Designing a minibinder against Bacteroidales flavodoxin

The target is flavodoxin from Bacteroidales.

Target sequence: MKKIGIFYGSTTGTTLEVAQEIAKCLDVKPEDVHDVASVSPSSVAGYDMVILGASTWGAGDLQEDMATFIDGLQALDLENKEVAIFGCGDESMSDTFCNSVGEIYHRLHDTHAMFIAPFNNDGYNYQHSDSNVHGLIVGLCIDNVNHPEMTSDRVKKWCDVIKEEIV

Starting binder sequence: GKEELARRAYEEVLKYLKKKGEEPISYEELLKELKETKEFLKKNRIRLQPESFPEDLADAMKVIIEYLEN

Predicted starting complex, target first:
Amino acid sequence: MKKIGIFYGSTTGTTLEVAQEIAKCLDVKPEDVHDVASVSPSSVAGYDMVILGASTWGAGDLQEDMATFIDGLQALDLENKEVAIFGCGDESMSDTFCNSVGEIYHRLHDTHAMFIAPFNNDGYNYQHSDSNVHGLIVGLCIDNVNHPEMTSDRVKKWCDVIKEEIV
Amino acid sequence: GKEELARRAYEEVLKYLKKKGEEPISYEELLKELKETKEFLKKNRIRLQPESFPEDLADAMKVIIEYLEN
């Protein structure tokens, strides 16, 4: 059985709420759900699967605490790790929707991690997102501002994909 | 066989494109684009998942992807 750690960067609590919902779906204990502001990047060493999540701020910027955490992760060799990515955004910021997902992917590309659980943005309406890599969304995008009714179903379906990686 | 299942799944792709008002793609062009996507994802260490496609297409894409894996 793979050990899962959830690492989130949250300013207003929205990303924390999504992280907790993912933890519930995957039976991840609270001690394995980490605010990246409170732990070092070396904490990922204890996990087979690392779930990273952050909101998108400003003109598409990655949430500040996660950006600092990723700086530390970029220097690590994650070859034996699986990484799943989620992010919170606002589709009315239509040129930068959930850019955090794409930024996390691109900044960790050279760590040799295996990126799991690409997903879709079906039902969202925006012009551009950096989460789109070669026509595929490289993680879970969530918009609790405009589409709170979609979140639980999307999280459940995404977690079902991740469960296939655990067994 | 598996090719017949993939061609049936391709018909669902055509129905989806028509519903969206988009130009059809040939079966051969679809297979080529998917093969290129598979190669890109492998090189970049991204797991290929049918859930990456629109929900209405995910089952059809799963069948076609399995056919390409032989």
């Amino acid at each position: 059985m793979k050990k899962i750690g959830i690492f989130y960067g949250s300013t207003t609590g929205t990303t924390l709420e999504v992280a907790q919902e993912i933890a519930k779906c995957l039976d991840v204990k609270p001690e394995d759900v980490h605010d990246v502001a409170s732990v070092s990047p070396s904490s990922v060493a204890g996990y087979d699967m690392v779930i990273l999540g952050a909101s998108t701020w400003g003109a598409g910027d990655l949430q500040e605490d996660m950006a600092t955490f990723i700086d530390g992760l970029q220097a690590l060799d994650l070859e034996n790790k699986e990484v799943a990515i989620f992010g919170c955004g606002d589709e009315s910021m239509s040129d930068t929707f959930c850019n955090s997902v794409g930024e996390i992917y691109h900044r960790l590309h050279d760590t040799h991690a295996m990126f799991i659980a690409p997903f879709n943005n079906d039902g969202y309406n925006y012009q551009h997102s950096d989460s789109n890599v070669h026509g595929l969304i490289v993680g879970l995008c969530i918009d609790n501002v405009n589409h709170p009714e979609m979140t639980s179903d999307r999280v459940k379906k995404w977690c079902d994909v991740i469960k296939e990686e655990i067994v | 066989g598996k090719e017949e299942l993939a061609r049936r799944a391709y018909e669902e792709v055509l129905k989806y494109l028509k519903k969206k008002g988009e130009e059809p793609i040939s079966y051969e062009e679809l297979l080529k684009e998917l093969k290129e996507t598979k190669e890109f994802l492998k090189k970049n260490r991204i797991r290929l998942q049918p859930e990456s496609f629109p929900e209405d297409l995910a089952d059809a894409m799963k069948v076609i992807i399995e056919y390409l894996e032989n």

All structures and binding effects described here are computed estimates, and it would take experiments to confirm them.

Problem. Round 1 makes the swap N44V in helix 2 of the starting binder, our first parent. What does valine do in place of asparagine?

Solution. It is predicted to weaken binding greatly. N44 forms a hydrogen bond to H109, in a target helix, and with valine the binder can no longer be placed reliably on the target. Valine has no polar side-chain group to continue that bond, which may explain the loss. The starting design remains the parent.

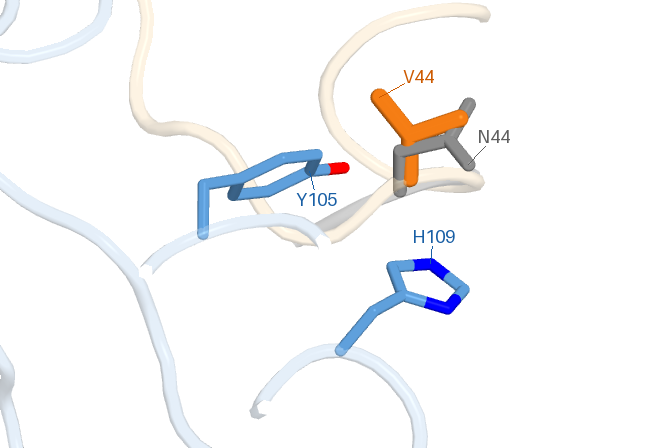
N44V is shown near target Y105 and H109, with the old side chain in gray, the new one in orange and target residues in blue. Only one of the repeated predictions is pictured each time, with dashes for its possible hydrogen bonds; the discussion ignores those that don't recur across predictions.

Problem. Round 2 moves into the binder loop that follows helix 2. How does R45V fare?

Solution. Predicted affinity is far lower. R45 lies against target H112, A113 and M114, and its backbone hydrogen bonds to the backbone of target F115. With valine, no dependable arrangement of the complex emerges. A branched, wholly nonpolar side chain may fit this stretch of target loop poorly. The swap is dropped.

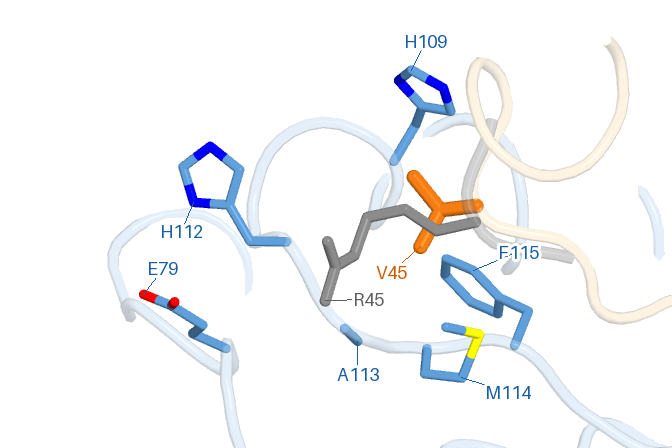
R45V is shown with target H112, A113, M114 and F115 among the surrounding residues.

Problem. Round 3 puts asparagine at the same position. What follows from R45N?

Solution. The variant is predicted to bind much better. N45 keeps the backbone pairing with target F115 and hydrogen bonds to the backbone of target H112 and A113, where arginine only rested against them. A small amide plausibly suits such exposed backbone groups. The interface also adjusts farther away: binder K20 gains a salt bridge to target D122 and binder Q49 bonds to the backbone of target A117 and V161, while binder E51 and E55 lose backbone hydrogen bonds. The gain may therefore not be purely local. R45N becomes the parent.

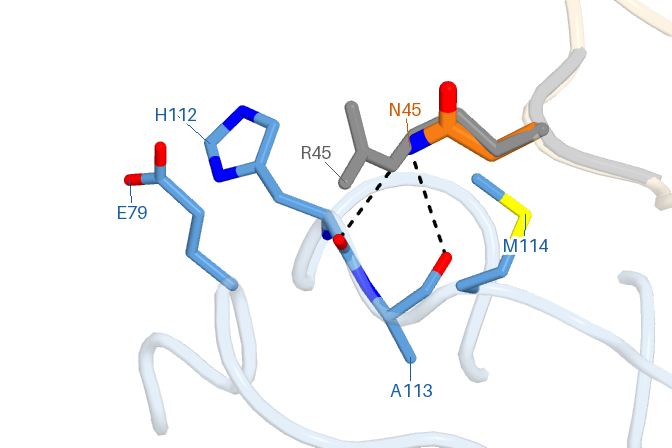
R45N is shown beside target E79, H112, A113 and M114.

Problem. Round 4 tries N44Q on this parent. What happens when the amide in helix 2 is one carbon longer?

Solution. The swap is expected to reduce affinity sharply. The parent's N44 hydrogen bonds to target H109 and, through backbone, with target Y105. Glutamine leaves the binder's placement uncertain, as valine did. An amide alone is apparently not enough, and the site seems to need asparagine's particular reach and shape. N44 stays.

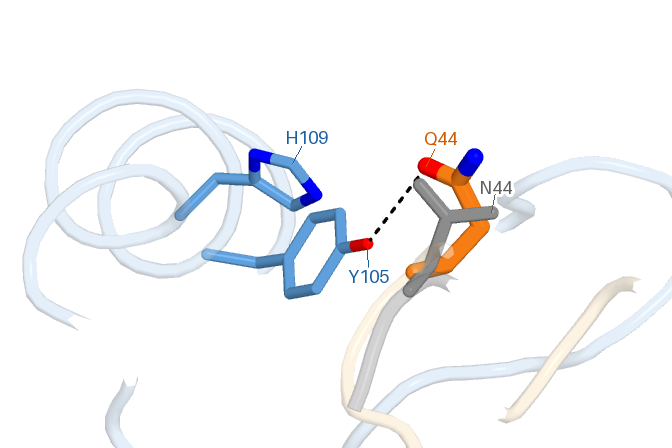
N44Q is shown near target Y105 and H109.

Problem. Round 5 shortens a residue farther along the binder loop. What is the effect of Q49S?

Solution. It is predicted to be strongly deleterious. Q49 bonds to the backbone of target A117 and V161 and lies against V161 and E165, linking a target loop to a target helix. Serine touches only target P118, probably because it is too short to span the gap. Binder E51 picks up contacts, but the salt bridge from binder K20 to target D122 disappears. The parent is unchanged.

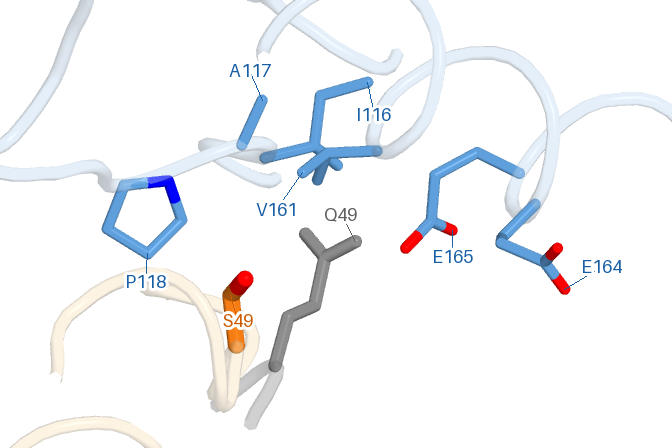
Q49S is shown among target A117, P118, V161, E164 and E165.

Problem. Round 6 replaces a proline in the binder loop. Where does P54S leave us?

Solution. Predicted affinity is lower. The proline ring sits against target N120 and D122, whereas serine only grazes D122. Binder K20 again loses its salt bridge, although other loop residues gain contacts. Proline probably provides both a contact surface and a stiff backbone, and serine replaces neither. P54 is retained.

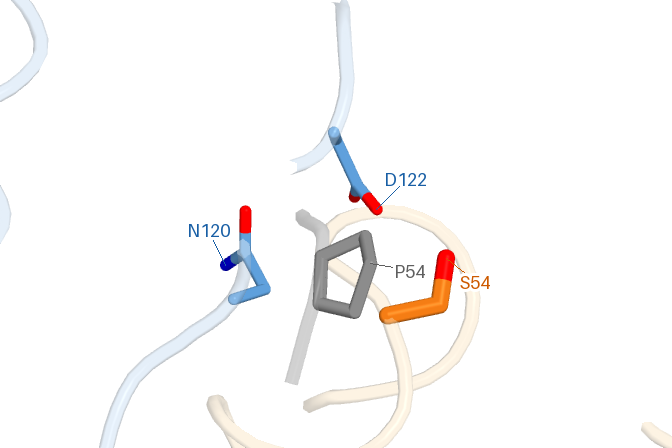
P54S is shown next to target N120 and D122.

Problem. Round 7 exchanges a charged residue in the binder loop for a nonpolar one. What do you expect of E51L?

Solution. This swap is expected to enhance affinity. E51 holds a negative charge close to target E164, which is also negative. Leucine removes that charge and settles against target D160 and E164, so relief of repulsion is a likely cause. Even acidic residues have carbon atoms that a nonpolar group can lean on. Binder I46 and L48 also gain contact with target P118, while some contacts elsewhere fade. The parent now carries R45N and E51L.

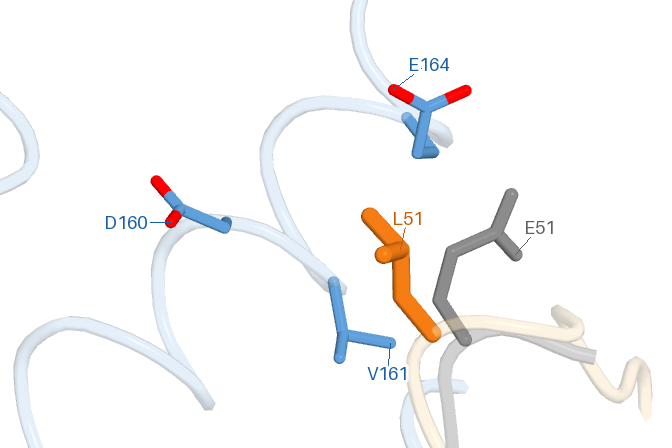
E51L is shown beside target D160, V161 and E164.

Problem. Round 8 repeats P54S, now with leucine at binder position 51. How does it compare with this parent?

Solution. It is predicted to bind far worse. Serine gives up proline's contacts with target N120 and D122 and makes no lasting ones of its own. Nearby, binder S52 loses its backbone hydrogen bond to N120, which fits the idea that proline holds this part of the loop in position. The swap is set aside.

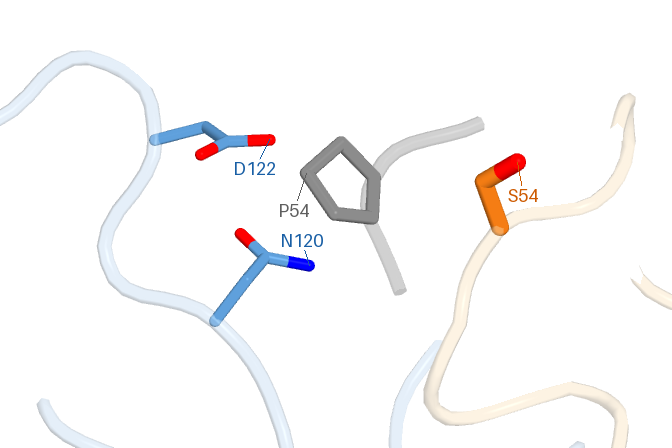
P54S is shown in the E51L background with target N120 and D122.

Problem. Round 9 removes a side chain from the binder loop altogether. What does S52G do?

Solution. The swap is predicted to weaken binding. S52 hydrogen bonds to the backbone of target P118 and uses its own backbone to bond with target N120. Glycine keeps only the bond to N120. The missing hydroxyl, perhaps along with added flexibility, seems to outweigh a new bond from binder Q49 to the backbone of target A117. S52 stays.

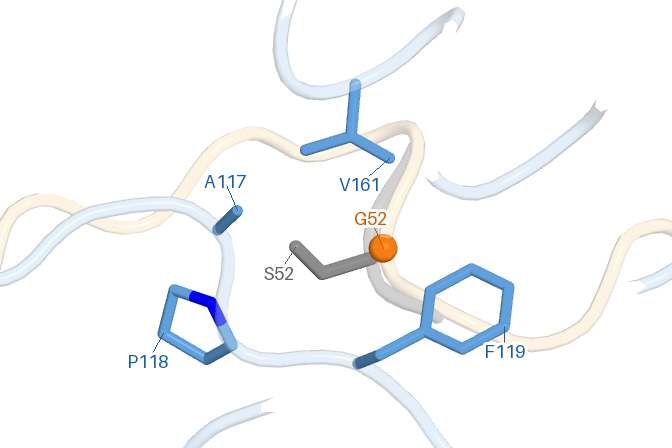
S52G is shown near target A117, P118, F119 and V161.

Problem. Round 10 reverses a charge in the binder's helix 2. What comes of K43E?

Solution. It is predicted to be neutral. Neither lysine nor glutamate makes sustained contact with the target here, even though the next binder residue is the sensitive N44. Neighbors in a helix point in different directions and can have very different roles. We keep the parent.

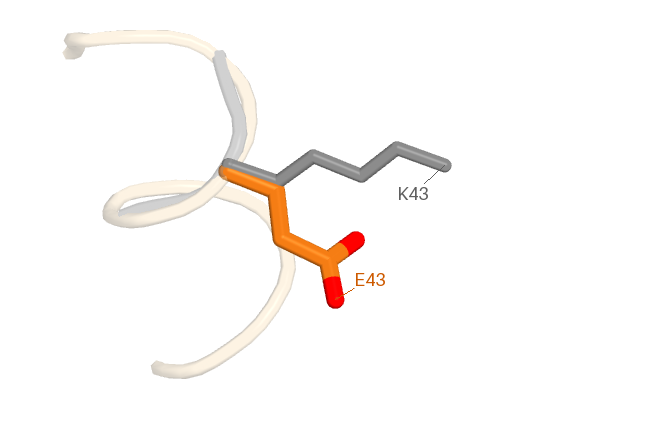
K43E is shown with no target residue close enough to draw.

Problem. Round 11 returns to Q49S, this time on the parent containing E51L. What is the result?

Solution. Predicted affinity falls steeply. In this parent, Q49 lies along target V161, E164 and E165 and hydrogen bonds to E165. Serine instead touches target A117 and P118 and bonds to the backbone of P118, while binder L51 loses target D160 and binder K20 loses its salt bridge. A new bond to the target loop apparently cannot make up for letting go of the helix. Q49 is kept.

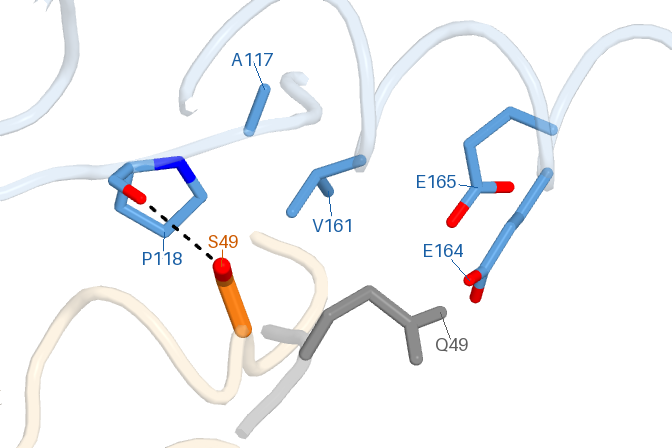
Q49S is shown in the E51L background with target A117, P118, V161, E164 and E165.

Problem. Round 12 turns to the binder's helix 1. How does A9G affect things?

Solution. Affinity is expected to stay about the same. Both residues remain clear of the target. Glycine generally makes helices less stable, but no such cost shows in predicted binding here. The swap is not carried forward.

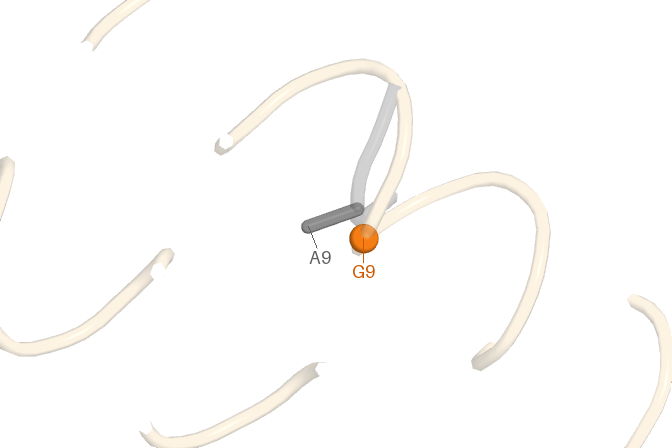
A9G is shown without any target residue in range.

Problem. Round 13 makes another glutamate-to-leucine swap, in the binder loop after helix 1. What does E22L bring?

Solution. The variant is predicted to bind about as well as the parent. Neither side chain engages the target at position 22. The same exchange probably helped at position 51 because of the acidic target surface beside it, and here there is no such partner. The parent stands.

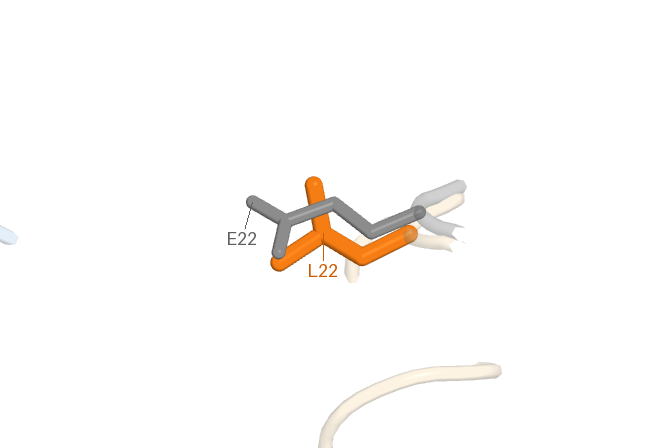
E22L is shown with no target residue nearby.

Problem. Round 14 restores the starting residue at binder position 45 while keeping L51. What does N45R do?

Solution. Predicted affinity is essentially unchanged. Arginine trades asparagine's hydrogen bonds to the backbone of target H112 and A113 for close contact with those residues, and still touches M114 and pairs with the F115 backbone. The large predicted advantage of asparagine in round 3 thus seems to depend on the rest of the binder, and the local contacts do not say why. N45 remains in the parent.

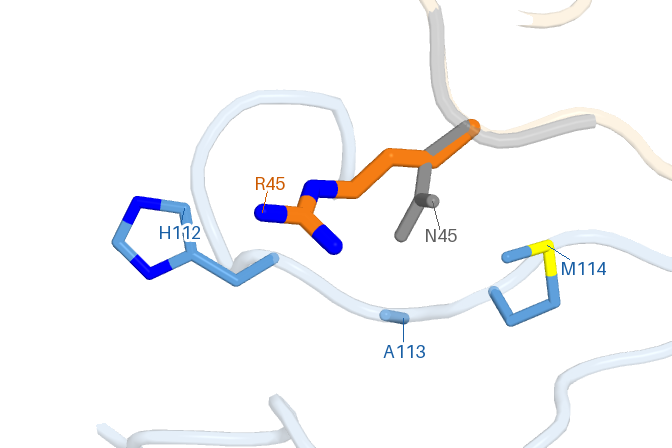
N45R is shown beside target H112, A113 and M114.

Problem. Round 15 places a long, positively charged residue in the binder loop. How does Q49R compare?

Solution. The swap is predicted to be neutral. Arginine covers target V161, E164 and E165 as glutamine does, and the hydrogen bond to E165 becomes a salt bridge. Taken with the serine rounds, this suggests that reaching the target helix matters more than carrying a charge. The parent keeps glutamine.

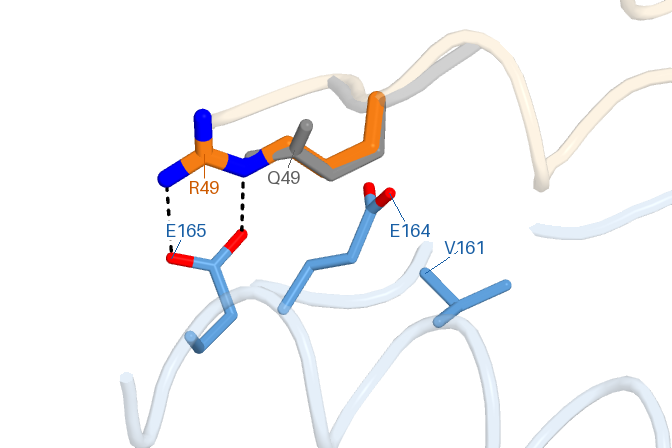
Q49R is shown against target V161, E164 and E165.

Problem. Round 16 tries an acidic residue at binder position 54. What is the verdict on P54D?

Solution. It is expected to reduce affinity substantially. Aspartate holds neither of proline's partners, target N120 and D122, and binder K20 and S52 lose their links to that same target loop. Repulsion from D122 may contribute, but uncharged serine is also predicted to be deleterious, so losing the ring is the likelier common cause. P54 stays.

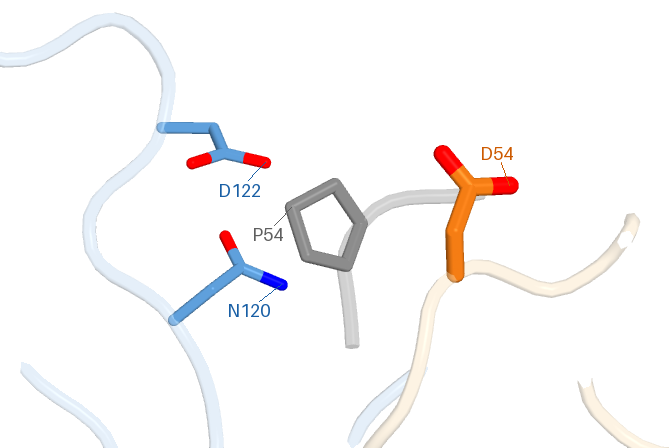
P54D is shown near target N120 and D122.

Problem. Round 17 reverses a charge earlier in the binder's helix 2. What happens with E36R?

Solution. The variant is predicted to bind much worse. Neither residue has a persistent contact with the target, so direct contacts do not explain the result. Elsewhere, binder K20, I46 and S52 lose contacts with target D122, P118 and N120, respectively, while binder Q49 and L51 gain hydrogen bonds. An indirect effect on the binder's shape or charge balance is possible. The swap is not kept.

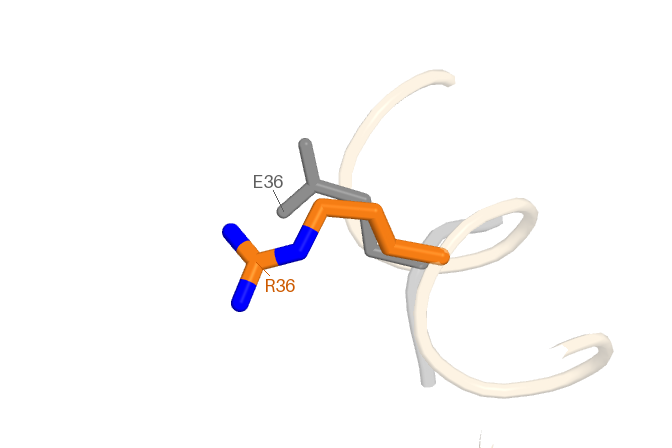
E36R is shown with no target residue within drawing distance.

The best design overall is the parent from round 7, carrying R45N and E51L. It is predicted to bind far better than the starting design, and its interface is modelled with confidence.

Final binder sequence: GKEELARRAYEEVLKYLKKKGEEPISYEELLKELKETKEFLKKNNIRLQPLSFPEDLADAMKVIIEYLEN

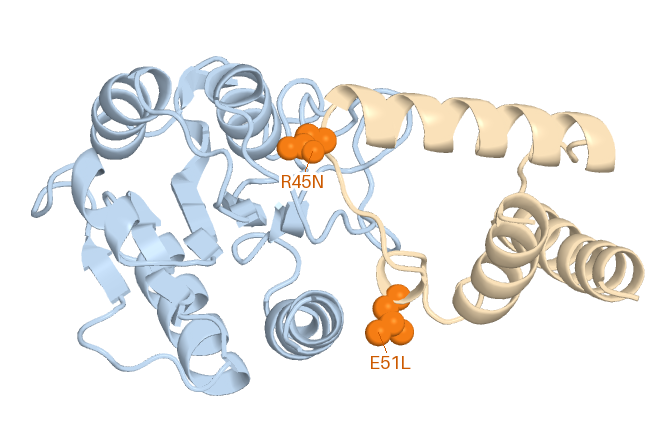
The final complex is shown with the target in pale blue, the binder in pale orange and the side chains that differ from the start as orange spheres.

What does this target want from a binder? The predictions favor an interface carried by the end of the binder's helix 2 and the loop after it. They favor asparagine at 44 for target H109, and asparagine at 45 against the target backbone, with arginine comparable once L51 is present. Position 49 calls for a long polar side chain, glutamine or arginine, that reaches target V161, E164 and E165. Leucine is preferred to glutamate at 51, beside the acidic target D160 and E164. Serine at 52 and proline at 54 hold the target loop from P118 to D122.

Other modelled contacts go untested by swaps. Binder F40, L41, I46 and L48 supply nonpolar surface, and the backbones of binder N45 and R47 pair with target F115. Binder Y16 hydrogen bonds to target D122, and salt bridges join binder K20 to target D122, binder R47 to target E82 and E165, and binder E55 to target K157.

The predictions argue against valine at binder position 44 or 45, glutamine at 44, serine at 49, a negative charge at 51, glycine at 52, and serine or aspartate at 54. Away from the interface, the swaps at 9, 22 and 43 are predicted to be neutral, but E36R is one to avoid, so a residue that does not touch the target is not always free to change.